Biochemist: The target is an SMI1/KNR4 family protein from Pseudomonadota: MHATDDECLAWWLACARAYAGLWEGHASQAGLAPSSRAELDALEQRLGCPLPPLLRAYHARIGALNLCENLCSVTQADLASIEPLRAAYPGIADILEDAQDADEQWQLVDQLVAFGDYLGNGNVWCFHRETGEVWYFDHDSAPMLTRMFSDVGGYLDALMYKCLLEVHEQEDDEDTLRRHLGDAIVDKWMY

The starting nanobody, numbered sequentially, is: QVQLVESGGGLVQPGGSLRLSCAASGFDLDFFIFNWYRQVPGQGLEWVTSILVINATAYADSVKGRFTVSRDNPKSTVSLQMNSLKPEDTGVYYCMARHLFLRGDTHWGQGTQVTVSS

Predicted structure:
């Protein structure tokens, strides 16, 4: 017996609501608003690829969640902000201009779709259009691209864990995170 | 060997209370979400509540305010206090531990029957 996507979405929704409740009354805090099937279909048509099933289900049932500047967002403020990484950060052209492995990095960049923001600093969470893996784009520090999760479900589980820590005024257990995820992932996520 | 063992089920009248327990052994609990699910007759499996190692909790709307999940880390147990029970709460209650980041690492108990009837 395995947890279904519906079961995961139920507890993600409960976590997201609890987190949003911390910011009730804050002028910039968006409420959770699910996207319609028509909106999600139009997005996939514009992207030229399907969303990963769990990301589509997340938006269909829960909706964009803007976390405060100290936490990652699940997605950008609206569906229009989900776009190919190349379009989301055109400055990649400058980063790769003289890189020895530029062709290889461009091949990966062209497979990535930005779907989430980190701290508003220009770094973004991406999904790979072919594999569904979740990658982190870091415009500031090498490596520019890091594979972080095997799917969006893993990303959402980790994000909701951090949301519940904030709700219950608990600190991240960084040593435990490093034990389970490894230093490379934790170093990128915390930056 | 990882094991989850539920106990505390039984027959109770509407409005009554029960306390379920889930004993966990054989694994590092730090990044496991502990969950209660229930199989209600004629319905699919339904998520009831979750608790993290730090006692952060989440509840299904149908049980919020009536059920309380808690965790005793020294005893490696998770408990579900069920108050104001209704006939629609009747079902087999399963404890489940799921790794927060490794979605395929999921462990289930064998379940305990809860029956709410006059």

Structural biologist: All structures and outcomes here are model predictions, untested by experiment.

Biochemist: What happens with R98Q and L100I, both in CDR3?

Structural biologist: The pair is predicted to diminish binding. In the parent, Arg98 forms a salt bridge with target Asp157, while Leu100 rests against Trp11, Asp157 and Tyr161. This design has no reliable placement, and neither swap can be singled out.

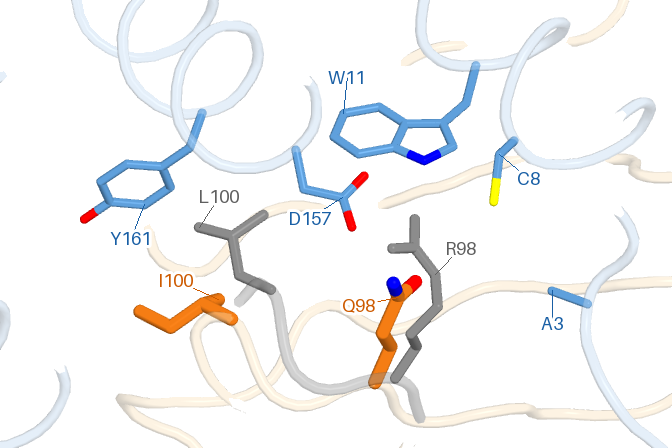
R98Q and L100I laid onto the parent's pose, with old side chains gray, new ones orange, and target residues, including Trp11, Asp157 and Tyr161, blue. Here and below, any dashes link polar atoms that lie close in one sampled model; the text follows the consensus of the predictions, so the two can differ.

Biochemist: And R103Y, further along CDR3?

Structural biologist: It is predicted to be harmless, without gain. Arginine's salt bridges to target Asp5 and Asp157 give way to a hydrogen bond with Asp5 and wider packing, including Cys8, Trp12 and Leu54. That may offset the lost charge.

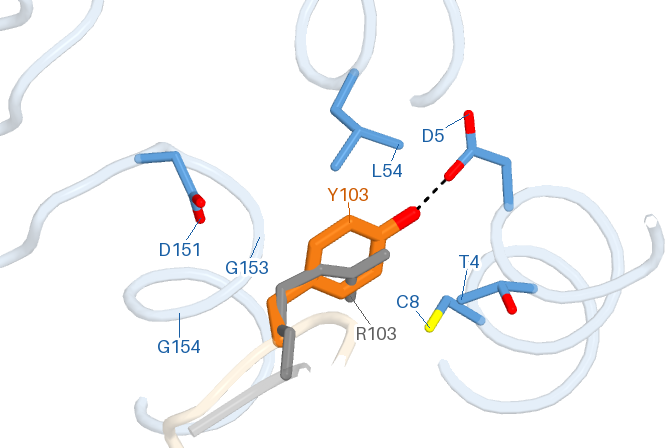
R103Y near target Asp5, Cys8 and Leu54.

Biochemist: What about D30T in CDR1?

Structural biologist: Predicted binding holds steady. Aspartate touches target Thr176 and pairs with Arg179; threonine instead meets His180, which loses its hydrogen bond to binder His99. Those polar links seem dispensable.

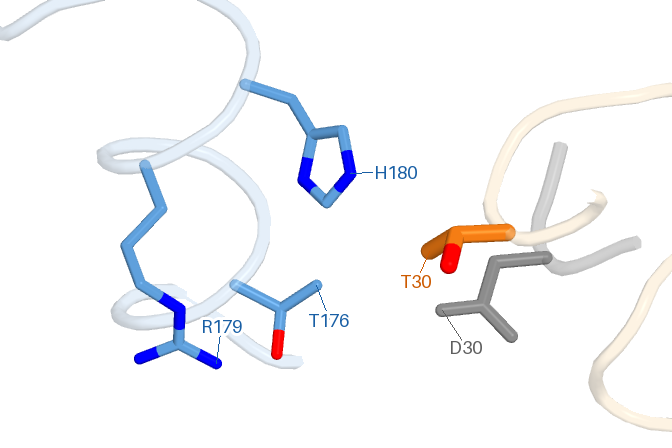
D30T near target Thr176, Arg179 and His180.

Biochemist: Suppose D28Y in CDR1 accompanies R98Y?

Structural biologist: That design is predicted to bind worse. Both swaps remove salt bridges, to target Arg179 and Asp157 respectively, and the docking becomes uncertain. Either could be responsible.

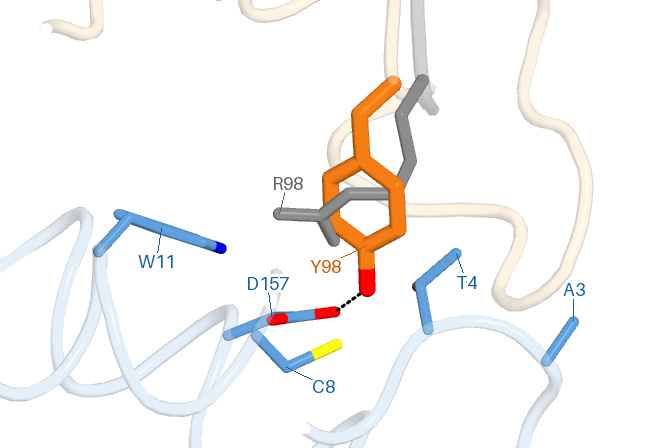
R98Y near target Trp11 and Asp157.

Biochemist: And R98T alone?

Structural biologist: It is predicted to be harmful, and no dependable pose emerges. Short, neutral threonine cannot reproduce the salt bridge to target Asp157, which suggests Arg98 anchors the loop. The starting design remains the parent.

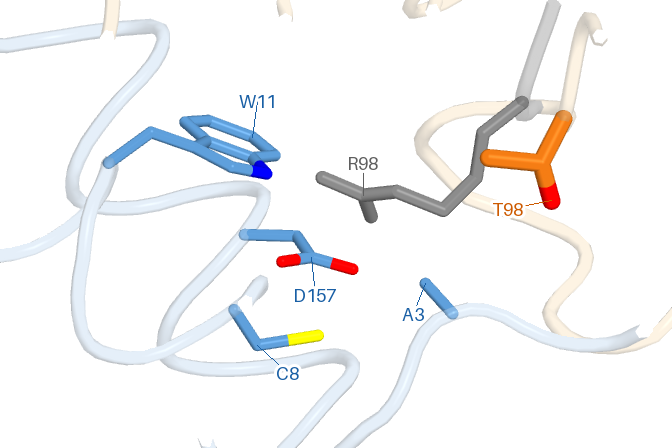
R98T near target Trp11 and Asp157.

Biochemist: How does I54F in CDR2 fare?

Structural biologist: It is predicted to boost binding and becomes the parent. Isoleucine touches target Leu165 and Gln170; phenylalanine also reaches Leu164 and His168, its broad ring probably covering this helix end more fully. Elsewhere, binder Phe101 gains target Tyr161, while CDR1 loses some packing.

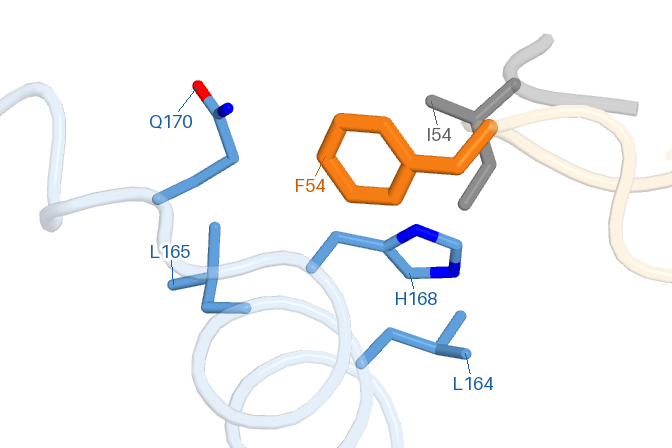
I54F near target Leu164, Leu165, His168 and Gln170, with the old binder laid onto the new pose.

Biochemist: What does R98K do?

Structural biologist: It is predicted to diminish binding sharply. In this parent, arginine bridges target Glu7 and Asp157, whereas lysine pairs only with Glu7. Charge alone seems insufficient: arginine's longer, forked side chain can span both acids.

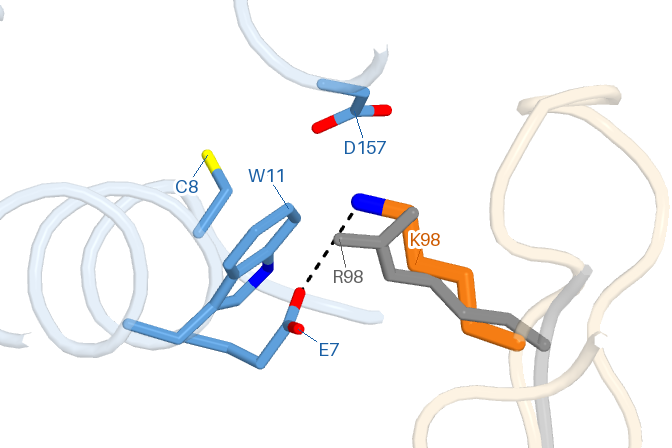
R98K near target Glu7 and Asp157.

Biochemist: And L100N?

Structural biologist: This design is predicted to bind worse. Leucine lies against target Trp11 and Tyr161, but asparagine keeps only Tyr161. A polar amide probably suits these aromatic neighbors poorly.

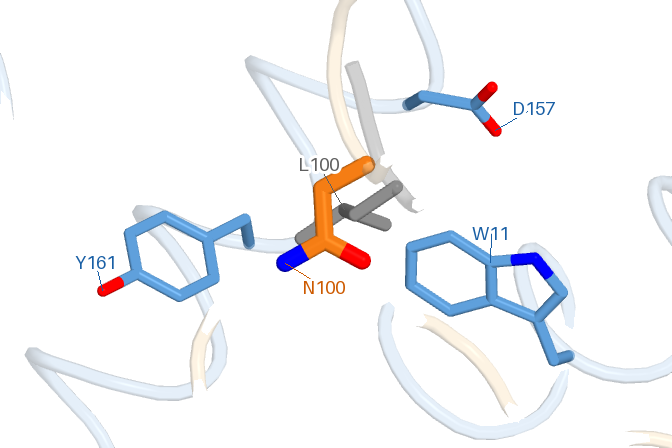
L100N near target Trp11 and Tyr161.

Biochemist: What comes of L52G in CDR2?

Structural biologist: It is predicted to be helpful and carries forward. Leucine presses against target Trp11, which glycine only grazes. Binder Ala56 now meets Trp11 and Val53 meets Leu164, although Ala58 and Leu100 lose Trp11. Removing the side chain may let the loop settle better.

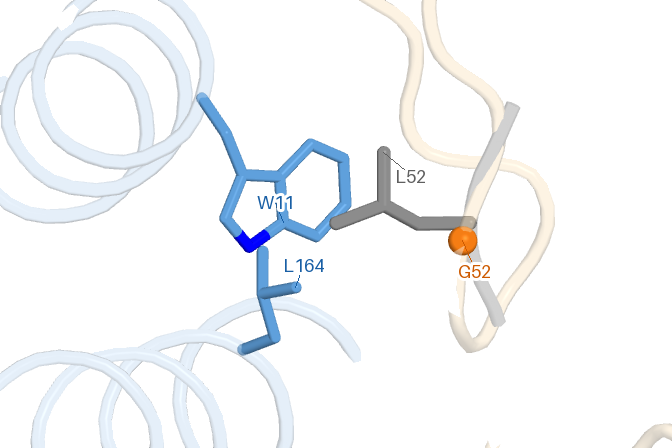
L52G near target Trp11 and Leu164.

Biochemist: How about A56I in CDR2 with L100V?

Structural biologist: Together they are predicted to boost binding, and both enter the parent. Isoleucine keeps alanine's contacts with target Trp11 and Leu164 and adds Ala14, plausibly filling more of this nonpolar patch. Valine retains Tyr161 but releases Asp157, and binder Leu102 gains His180. The credit cannot be divided.

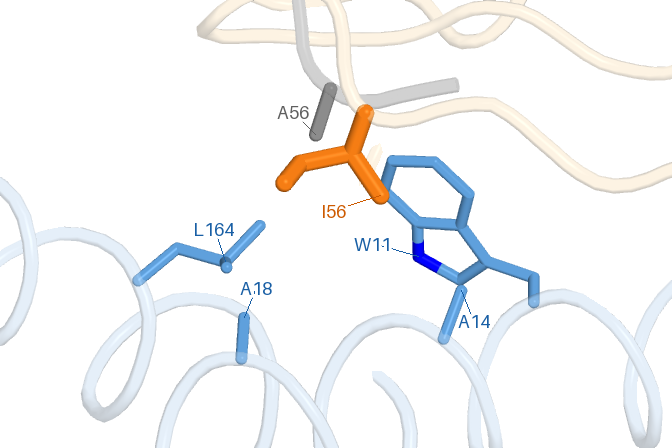
A56I near target Trp11, Ala14 and Leu164.

Biochemist: Then I33V in CDR1 with G52N?

Structural biologist: That design is predicted to bind much worse and lacks a trustworthy pose. Binder Ile33 leans on target Trp11, with Gly52 just beside it. Valine might leave a gap or asparagine might crowd the site, but the effects are inseparable.

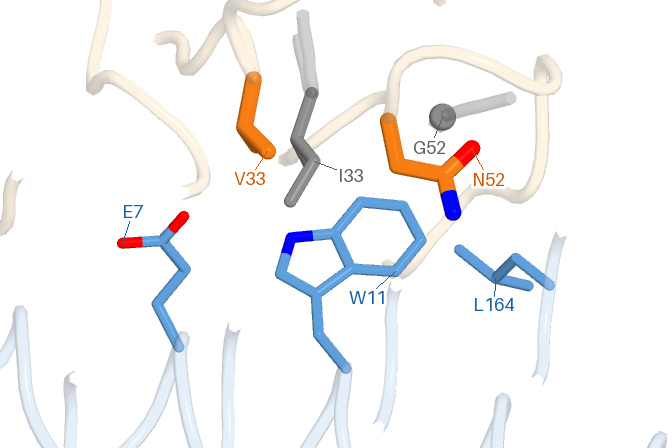
I33V and G52N near target Glu7, Trp11 and Leu164.

Biochemist: What about T106H in CDR3?

Structural biologist: Predicted binding is about unchanged, so the parent stands. Threonine has no consistent partner, and histidine reaches target Thr4, a peripheral contact that apparently adds little.

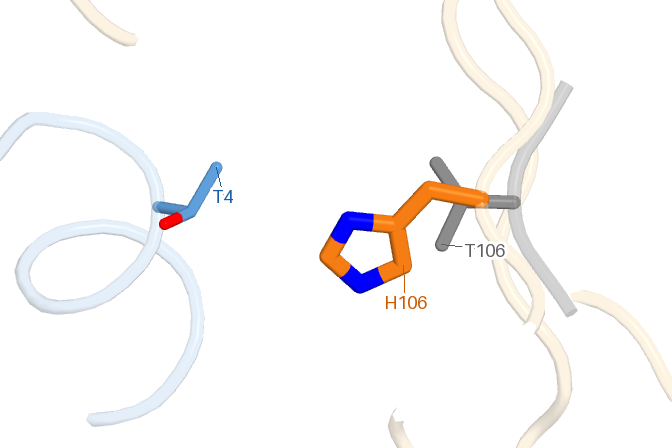
T106H beside target Thr4.

Biochemist: And F54Q?

Structural biologist: It is predicted to be harmful. The parent's phenylalanine covers target Leu164, His168 and Gln170, while glutamine retains only His168. A flexible, polar chain seems a poor substitute for the ring.

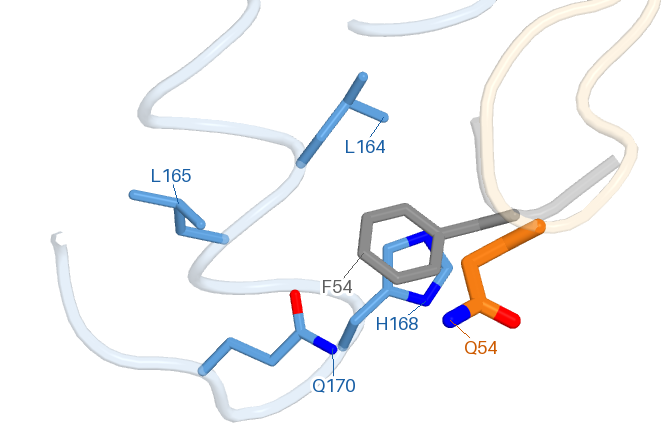
F54Q near target Leu164, His168 and Gln170.

Biochemist: What of F54Y?

Structural biologist: That swap is predicted to be harmless, though no improvement, so phenylalanine stays. Tyrosine covers the same target residues, suggesting that the ring matters and the hydroxyl is merely tolerated.

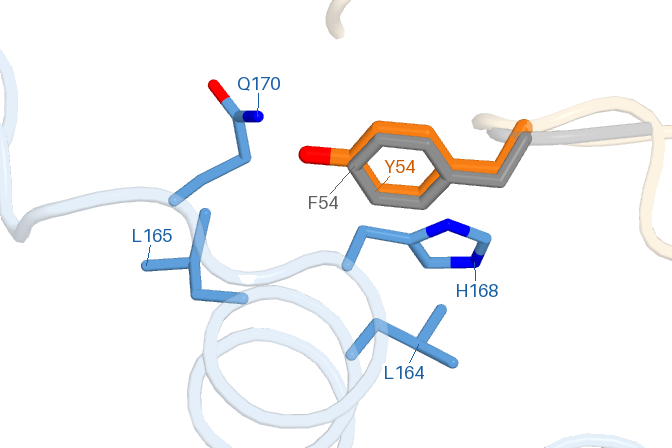
F54Y near target Leu164, His168 and Gln170.

Biochemist: And F54R?

Structural biologist: It is predicted to diminish binding greatly. The nanobody docks differently, with arginine forming a salt bridge to target Glu166 and a backbone hydrogen bond with Glu69. These evidently fail to compensate for the original fit.

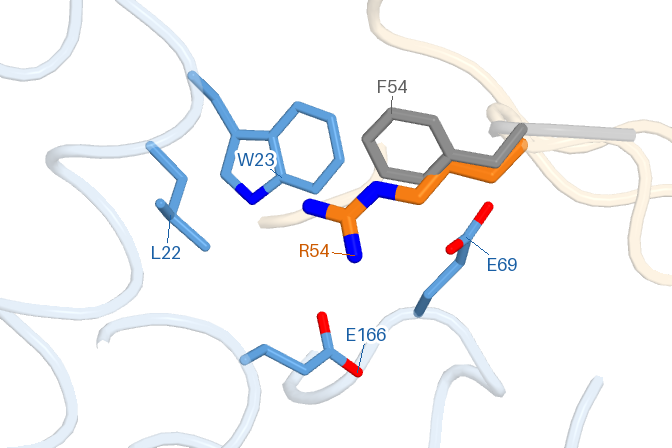
F54R near target Glu69 and Glu166, with the old binder laid onto the new pose.

Biochemist: How does V53F in CDR2 do?

Structural biologist: Predicted binding stays level, and valine remains. It only brushes target Trp11 and Leu164, whereas phenylalanine nestles against both, plus Cys15, Met160 and Tyr161. The contacts do not explain why this brings no gain.

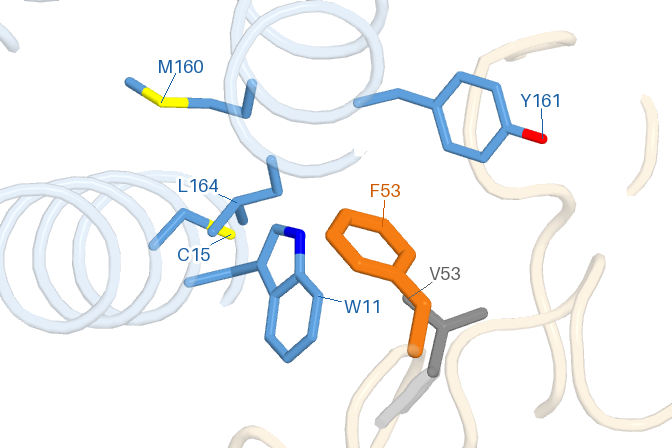
V53F among target Trp11, Cys15, Met160, Tyr161 and Leu164.

Biochemist: What if F54T joins V100Y?

Structural biologist: The combination is predicted to be very harmful, leaving the binding mode unresolved. Threonine removes the ring that covers target Leu164 and His168, while tyrosine may be too bulky where valine meets Tyr161. Either or both could matter.

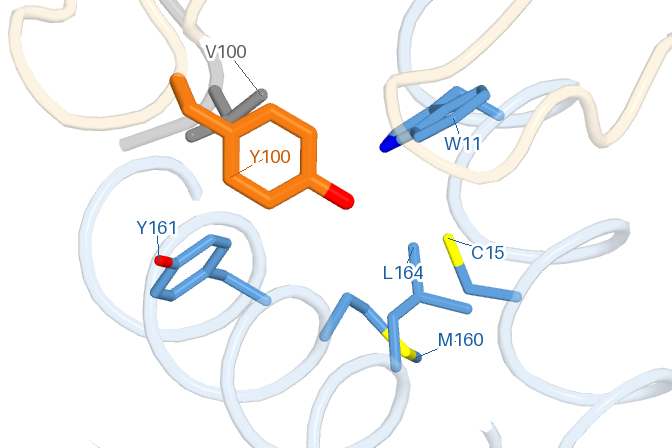
V100Y laid onto the parent's pose, near target Trp11 and Tyr161.

Biochemist: And G52M with R103K?

Structural biologist: This design is predicted to bind far worse. Methionine fills the space beside target Trp11 and Leu164, and binder Ile56 loses Trp11. Lysine keeps arginine's salt bridge to Asp151 but loses Asp157, Gly153 and Gly154. Crowding is plausible, as is a poorer CDR3 fit, and neither is isolated.

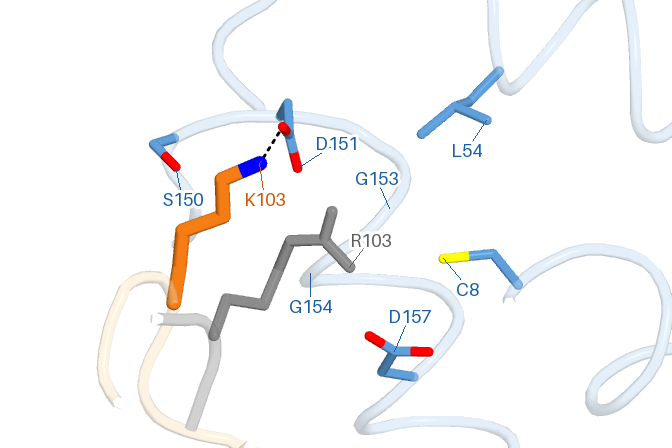
R103K near target Asp151, Gly153, Gly154 and Asp157.

Biochemist: Which design is best overall?

Structural biologist: The one carrying L52G, I54F, A56I and L100V. It is predicted to bind far better than the start, with a confidently modelled interface: QVQLVESGGGLVQPGGSLRLSCAASGFDLDFFIFNWYRQVPGQGLEWVTSIGVFNITAYADSVKGRFTVSRDNPKSTVSLQMNSLKPEDTGVYYCMARHVFLRGDTHWGQGTQVTVSS

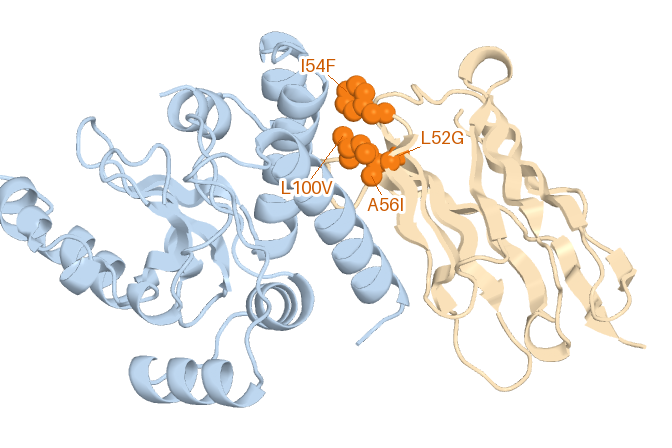
The final complex, with the target pale blue, the binder pale orange and changed side chains as orange spheres.

Biochemist: What does this target want from a binder?

Structural biologist: The predictions favor binder Arg98 spanning target Glu7 and Asp157, and an aromatic ring at binder position 54 over Leu164, His168 and Gln170. They favor glycine at 52, with Ile56 and Val100, supported only as a pair, providing nonpolar packing around target Trp11 and Tyr161.

Binder Phe31, Ile33 and Phe101 also pack against the target's helices, as do framework Tyr37 and Trp47, though their individual importance is unknown. Binder position 103 accepts arginine or tyrosine, and the swaps at 30, 53 and 106 make little difference.

The predictions argue against replacing Arg98, even with lysine, and against glutamine or arginine at 54 and asparagine at 100. More tentatively, they favor leaving the space at 52 unfilled.